# Shaping a minibinder against a flavin reductase-like protein

The target is a flavin reductase like domain-containing protein.

Target sequence: MRKNFGAKPFTYPQPVFIIAAYDENGTPNAMNAAWGGISEMHEISICISEGHKTTANILKRKAFTVSMAEVGQVVACDYVGIVSGNKVSDKFARAGFHATRSEFVDAPLIDELSVVLECKLKDYNPETCILRGEIINVSVDERVLDENGKVDVSKVSPVIFDPFNNDYLEVGKKVGNAFSDGKRLK

Starting binder sequence: MESDLYKDLKKDYLKAPGMTEEDFKEDYKEVVKELGLTLEQASVLNQIYSPLMKKQLRRKRRRR

Here is the predicted structure of the unmutated complex.
Amino acid sequence: MRKNFGAKPFTYPQPVFIIAAYDENGTPNAMNAAWGGISEMHEISICISEGHKTTANILKRKAFTVSMAEVGQVVACDYVGIVSGNKVSDKFARAGFHATRSEFVDAPLIDELSVVLECKLKDYNPETCILRGEIINVSVDERVLDENGKVDVSKVSPVIFDPFNNDYLEVGKKVGNAFSDGKRLK
Amino acid sequence: MESDLYKDLKKDYLKAPGMTEEDFKEDYKEVVKELGLTLEQASVLNQIYSPLMKKQLRRKRRRR
């Protein structure tokens, strides 16, 4: 027996992206988002509202970073998404975040988050609310690398957004090998 | 007692001529219900849902 929920934006799992940019004075600000992903080889597309301070900063700076929310930073990552940078000018610092300027784009890295996409603005469409960024560089804190220099997702501890319940969840263990396990069925 | 999100959504909705605050209130209630948001969630800024709410309100407005 199936239950019909109607038309809902119920895709799972969803990332939690933390998007950061400098304002005109060089003060970092951040927001969160979930509705996005890779849309071309070097492009990320994310649905964000026009009225957010971070959106305005991106439009002026033409640059931003996208970090992955982490379990150990869940309070800070939620805080930046429920407090307006237009109302709280030091939101970034109040979240407990520290910034390092990117070497590749005019945007801040969030020191507390280990995996960062460093982007230049491609465009923003206020009708669709889609932000598109060109990925210039990906940087990863060495603390989440394994002995072979590969990203260990368990060390990253990324947060998943659950739109069924509006919860943040952690990622489970590895359960298989992509592009390989299906070979068992010929 | 209007949240910042509510005020922002109302402002955007009413940009179209001929729309009233009552039209907005009616459509807003439907969107909150569609998303299954709690009163607490609807009372705070919500950057994850705000663009979906804005676009859905614009869609409902067009159907009037």
């Amino acid at each position: 027996m199936r239950k019909n929920f109607g038309a809902k934006p119920f895709t799972y799992p969803q990332p939690v992206f933390i998007i950061a940019a400098y304002d005109e004075n060089g003060t970092p600000n951040a927001m969160n988002a979930a509705w996005g992903g890779i849309s071309e080889m070097h492009e990320i597309s994310i649905c964000i509202s026009e009225g957010h301070k971070t959106t305005a900063n991106i439009l002026k700076r033409k640059a931003f970073t996208v970090s992955m929310a982490e379990v150990g930073q869940v309070v800070a990552c939620d805080y930046v998404g429920i407090v307006s940078g237009n109302k709280v000018s030091d939101k970034f610092a109040r979240a407990g975040f520290h910034a390092t300027r990117s070497e590749f784009v005019d945007a801040p890295l969030i020191d507390e988050l280990s995996v960062v996409l460093e982007c230049k603005l491609k465009d923003y469409n206020p009708e669709t609310c889609i932000l598109r960024g060109e990925i210039i560089n990906v940087s990863v804190d060495e603390r989440v690398l394994d002995e072979n220099g590969k990203v260990d997702v368990s060390k990253v501890s990324p947060v998943i957004f659950d739109p069924f319940n509006n919860d943040y969840l952690e990622v489970g263990k590895k359960v298989g090998n992509a592009f390989s396990d299906g070979k068992r069925l010929k | 007692m209007e949240s910042d999100l509510y005020k922002d959504l109302k402002k955007d909705y009413l940009k179209a001529p001929g729309m009233t605050e009552e039209d907005f209130k009616e459509d807003y209630k439907e969107v909150v219900k569609e998303l299954g948001l709690t009163l607490e969630q609807a009372s705070v800024l919500n950057q994850i849902y705000s663009p979906l709410m804005k676009k859905q309100l614009r869609r409902k407005r067009r159907r009037r």

All structures and outcomes here are computed predictions about the binding interface, not measurements.

## Helices 1, 3 and 4 and the nearby loop

Step 1 places D4W+P51V in the starting binder, and predicted binding shifts sharply for the worse. Beforehand, binder D4 in helix 1 forms a salt bridge with target K87, while binder P51 in helix 4 nestles against target C47, I48, S49 and C129. Tryptophan gives up the charge, and valine gives up the rigid ring. The variant cannot be placed reliably on the target, so either loss could be responsible.

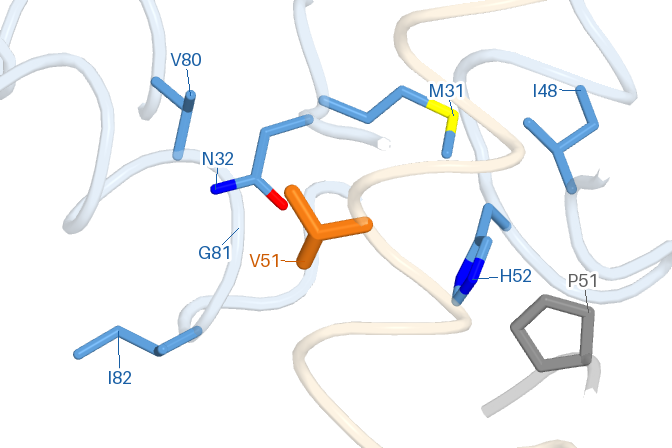
P51V is overlaid on the earlier pose near target M31, N32, I48 and H52, with the old side chain gray, the new one orange and target residues blue. Throughout, dashed lines are the polar contacts of just the one model drawn; the text counts only contacts that most of the models share.

When step 2 introduces D4Q+N46L, the modelled complex is far weaker. Binder N46, in the loop before helix 4, only grazes target G81, and the variant has no dependable bound position. Neutral glutamine cannot keep the salt bridge to target K87, and leucine may suit the loop's shape less well than asparagine. Both steps so far remove binder D4, but neither tests it alone.

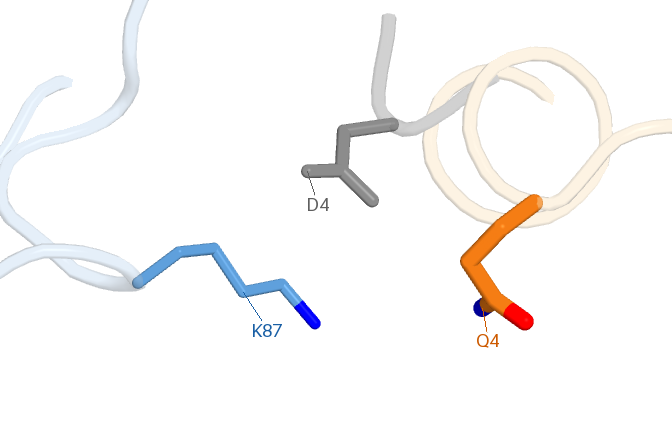
D4Q is overlaid on the earlier pose beside target K87.

Once Q41E is in the sequence at step 3, affinity is expected to be about the same. This helix 3 position brushes target N166 as either glutamine or glutamate, so the added charge seems to have little to act on. The starting sequence remains the working design.

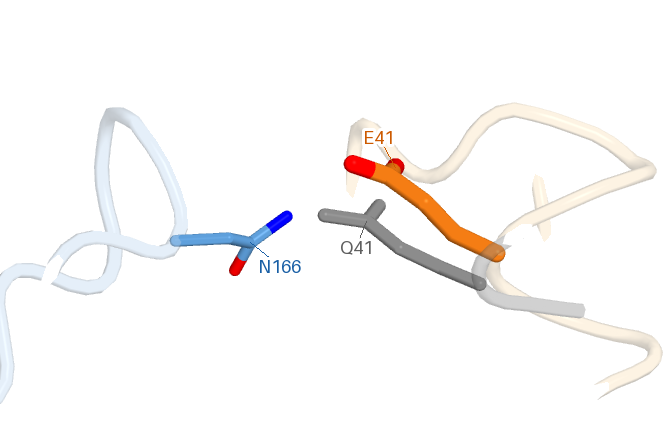
Q41E is shown beside target N166.

## Where the loop meets helix 4

In step 4, I'd call Q47N+K54R a predicted winner for binding the target. In the loop, binder Q47 lies against target M31, H52 and G81 and hydrogen-bonds to the backbone of target N32. The shorter N47 lies against target M31, N32 and G81, bonds to target H52, and keeps the backbone-to-backbone link with G81.

In helix 4, binder K54 has no lasting contact, whereas R54 hydrogen-bonds to target S49, a partner that binder S50 loses. Arginine's long reach and multiple donors plausibly suit that role, although this step cannot separate the swaps. Both enter the working design.

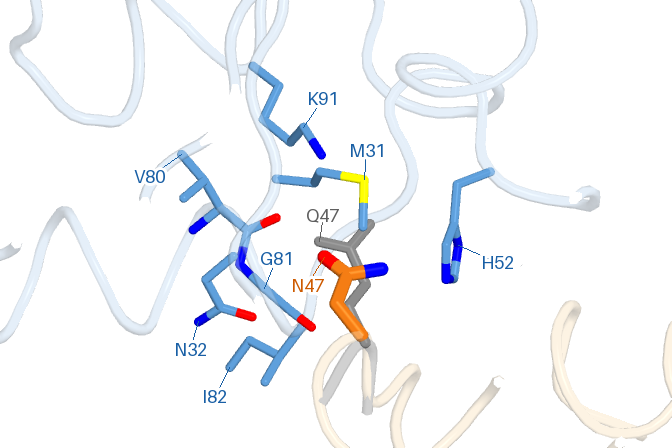
Q47N is shown among target M31, N32, H52 and G81.

Evaluating N47E+Y49N in step 5 suggests poorer predicted binding. Binder E47 makes much the same contacts as the original glutamine and adds a salt bridge to target K91. However, binder Y49 in helix 4 rests on target W35, F161 and N166 and bonds to N166, while N49 only skims W35.

Elsewhere, the backbone of binder G36 gains a bond to target N166, and the bond to target S49 passes from binder R54 back to S50. A reasonable inference is that the lost aromatic packing outweighs the new polar contacts. Neither swap is kept.

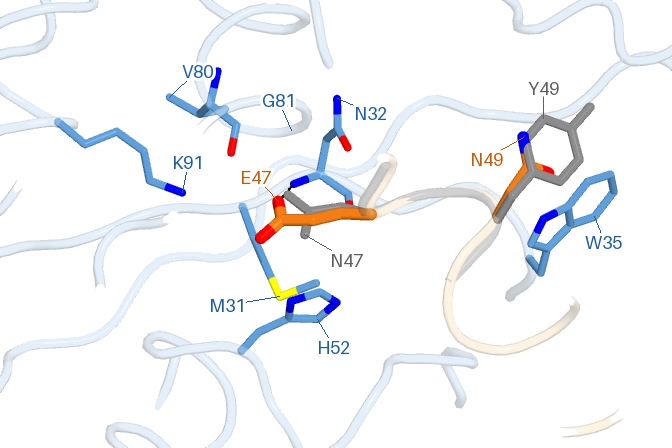
N47E+Y49N is shown with target M31, W35, H52, G81 and K91.

Step 6 evaluates N47S+P51T, and the result is modelled as a far looser binder than the working design. No trustworthy bound arrangement emerges, so there are no new contacts to read. Serine may be too short to fill the space by target M31 and G81, and threonine brings a polar, branched side chain to where proline meets target C47 and C129.

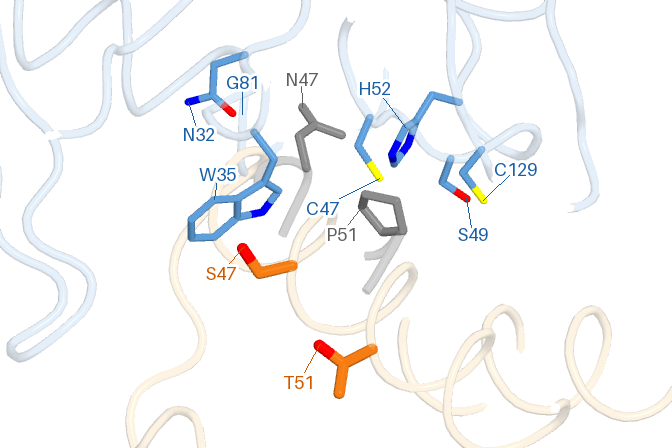
N47S+P51T is overlaid on the earlier pose near target N32, C47, H52, G81 and C129.

In step 7, L45I+P51Y shifts predicted binding very unfavorably. Binder L45 in the loop normally lies along target I82, V83 and S84, but this variant finds no reliable placement. Isoleucine is a modest change, whereas tyrosine is much larger than proline and may not fit. Every replacement of binder P51 so far accompanies a large loss, though always with a second swap.

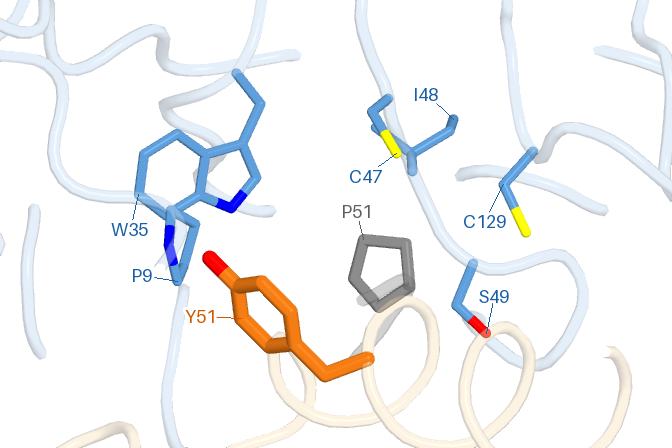
P51Y is overlaid on the earlier pose among target W35, C47, I48, S49 and C129.

When N47Q is introduced in step 8, the computed complex is about as tight as before. Glutamine trades asparagine's hydrogen bond with target H52 for one with the backbone of target N32, and both amides keep the link to target G81. This variant differs from the start only by K54R, which points to arginine as the source of the gain in step 4. The working design keeps N47.

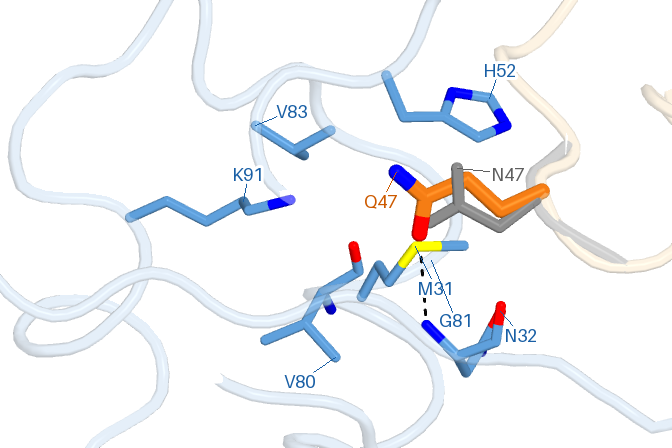
N47Q is shown with target M31, N32, H52 and G81.

## Contacts with target N166, P9 and W35

With Q41E in the sequence again at step 9, now alongside binder N47 and R54, expected affinity is essentially unchanged. Binder Q41 has no persistent contact here, and E41 only just reaches target N166. As before, the position appears too peripheral for the charge to matter, and the swap is dropped.

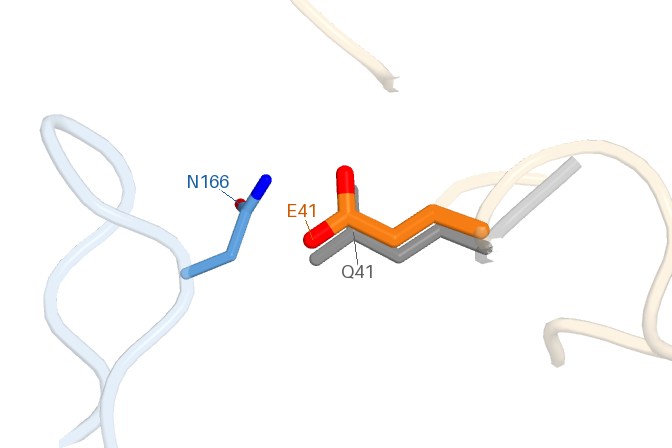
Q41E is drawn next to target N166.

In step 10, I'd call L52Y a heavy loser for predicted binding. Binder L52 in helix 4 sits against target P9 and W35, and with tyrosine there the binder has no well-defined position on the target. Because this swap comes alone, the loss belongs to it. The likely reason is that this nonpolar spot fits leucine but cannot take a longer, rigid ring tipped with a hydroxyl.

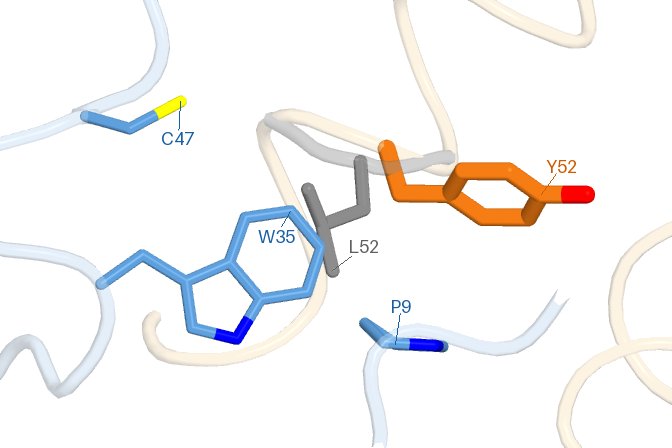
L52Y is overlaid on the earlier pose by target P9, W35 and C47.

## The loop along target I82 to S84

Assessing L45D in step 11 suggests better binding in the model. Binder D45 still lies along target I82, V83 and S84, and its backbone now hydrogen-bonds to that of I82. Binder N47 adds a bond to the backbone of target G81, while binder Y49 loses its packing against target N166.

Aspartate forms no salt bridge here, so the benefit may come from letting the loop settle against the target's main chain. A side-chain swap can act through the backbone in this way. D45 joins the working design.

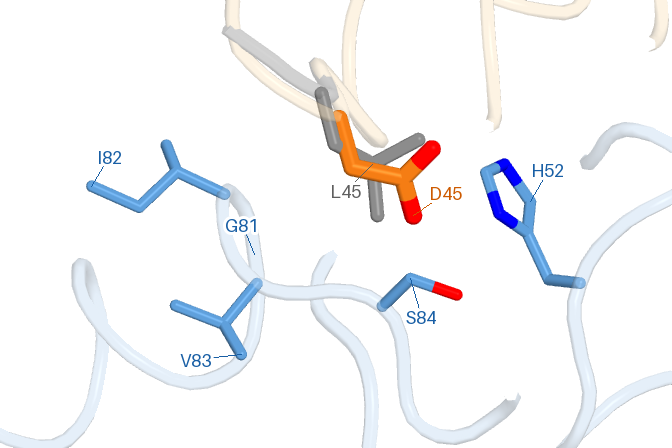
L45D is shown along target G81, I82, V83 and S84.

Step 12 tests D45W+R58Y, giving what is predicted to be a much looser binder. Binder W45 adds contact with target H52 but loses the backbone bond to target I82. The extra bond from binder N47 to target G81 goes too, while binder Y49 again leans on target N166.

In helix 4, binder R58 forms a salt bridge with target E50 and bonds to the backbone of target P126, whereas Y58 holds no stable contact. Both swaps remove polar links, and added bulk apparently does not compensate.

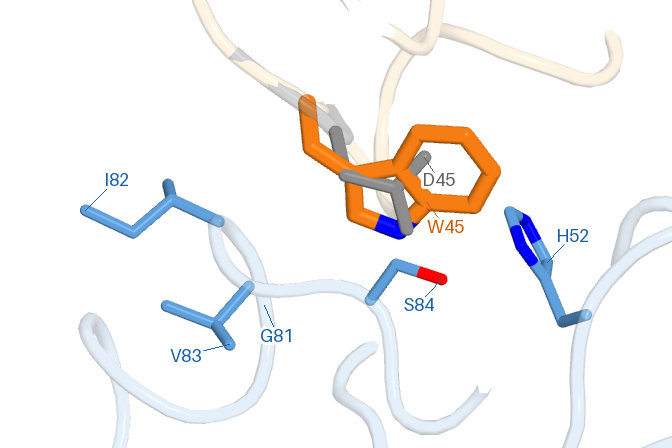
D45W is shown against target H52, I82, V83 and S84.

Placed in the working design at step 13, E34D+D45P shifts computed binding steeply downward. Binder position 34 in helix 2 keeps its backbone bond to target K8. Binder P45 touches only target I82, losing the backbone bond there and the contacts with V83 and S84. The bond to target S49 also moves from binder R54 to S50. Proline lacks a backbone NH and restricts the loop's shape, making it the likelier cause, although it is not tested alone.

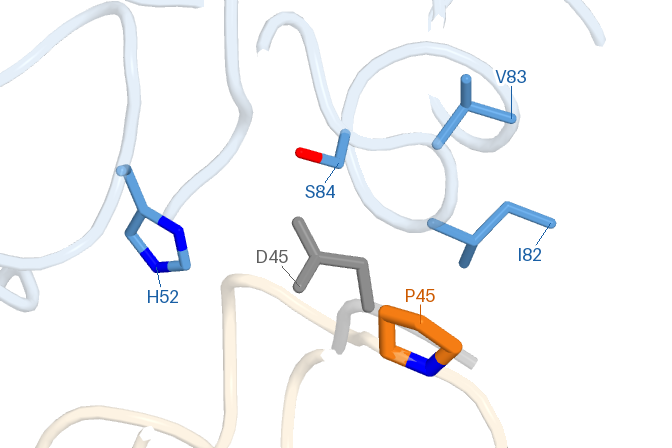
D45P is shown near target H52, I82, V83 and S84.

## Helix 4 against target W35 and T128

When step 14 introduces L52S+K55M, the predicted complex is weaker. Binder S52 still meets target W35 but no longer reaches P9. Binder M55 stays against target T128 and C129, yet cannot make lysine's hydrogen bond to the T128 backbone.

The losses spread: binder L35 leaves target P9, and binder I48 loses both its packing and its backbone bond with target W35. Leucine may help organize this whole nonpolar cluster, but the two swaps cannot be separated. The working design is unchanged.

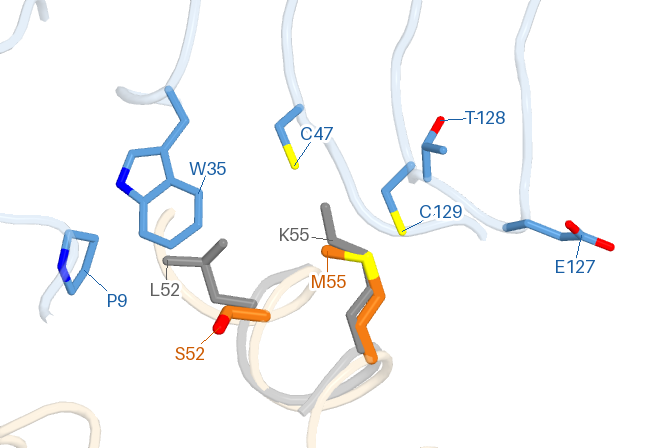
L52S+K55M is shown with target P9, W35, T128 and C129.

## The loop and helix 2

Once D45R+N47L is in the sequence at step 15, affinity is expected to be far lower. The old residues tie the binder's loop to target N32, H52, G81 and I82 through hydrogen bonds, and the variant yields no credible bound structure. Leucine's side chain cannot form such bonds, and arginine replaces a short acid with a long base. Either could unsettle the loop.

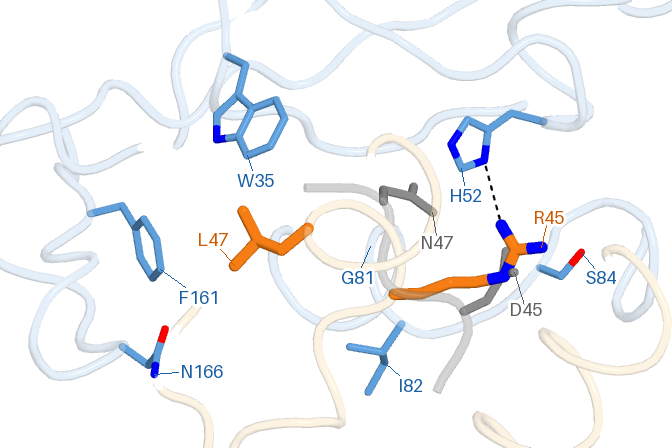
D45R+N47L is overlaid on the earlier pose near target H52, G81, I82 and S84.

In step 16, I'd call D27A+N47Q a winner for modelled binding. Binder position 27 in helix 2 makes no sustained contact as either residue. Binder Q47 keeps the backbone link to target G81 and lies against target M31, H52 and G81. Its side chain bonds to the backbones of target V80 and V83, in place of asparagine's bonds to N32, G81 and H52. Binder Y49 also regains its packing against target N166.

N47Q alone is neutral in step 8, so glutamine may fit better with D45 nearby, or D27A may act indirectly, perhaps by stabilizing its helix. The contacts do not settle which. Both swaps are carried forward.

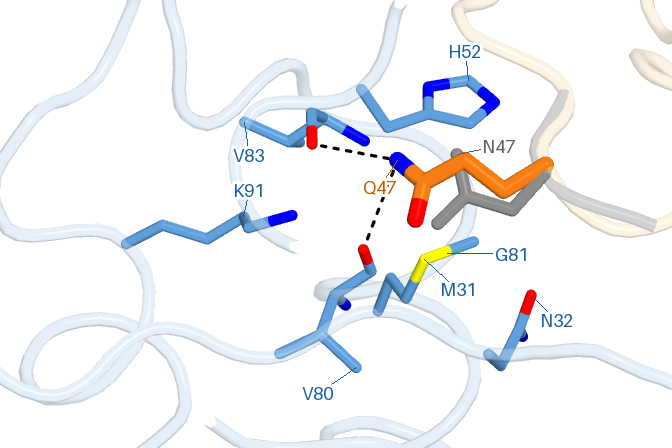
N47Q is shown among target M31, H52, V80, G81 and V83.

## The whole interface

The best design overall comes from step 16 and differs from the start by D27A+L45D+K54R, with position 47 back at glutamine. It is predicted to bind far better than the start, and its interface is modelled with confidence.

Final binder sequence: MESDLYKDLKKDYLKAPGMTEEDFKEAYKEVVKELGLTLEQASVDNQIYSPLMRKQLRRKRRRR

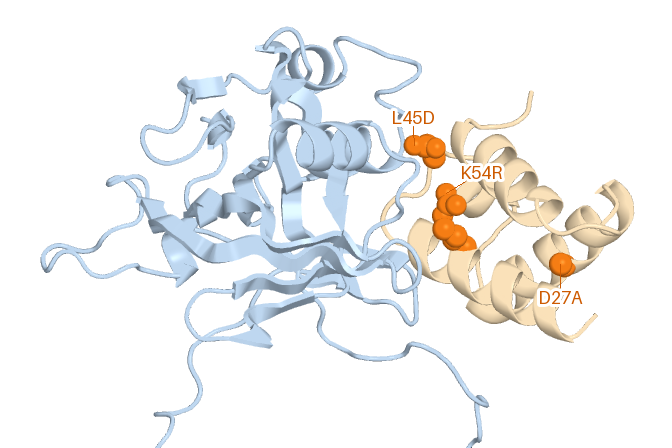
The final complex is shown with the target pale blue, the binder pale orange and the side chains that differ from the start as orange spheres.

The predictions favor a binder loop that hydrogen-bonds to the target's backbone from V80 to V83. Aspartate does best among the residues tried at binder position 45, and an amide, glutamine or asparagine, suits position 47.

Beside that loop, they favor closely fitted nonpolar side chains: binder I48 and aromatic Y49 against target W35 and F161, compact P51 against target C47 and C129, and L52 against target P9 and W35. Further along helix 4, long basic residues supply polar links, with binder R54 reaching target S49, K55 reaching target T128, and R58 reaching target E50 and P126. Binder D4 near target K87 appears worth keeping, while position 41 accepts glutamine or glutamate.

The clearest thing to avoid is tyrosine at binder position 52. On the less direct evidence of paired swaps, the predictions also disfavor replacing D4 or P51, shrinking Y49 or L52, putting tryptophan, proline or arginine at 45, and removing the amide at 47 or the basic groups at 55 and 58.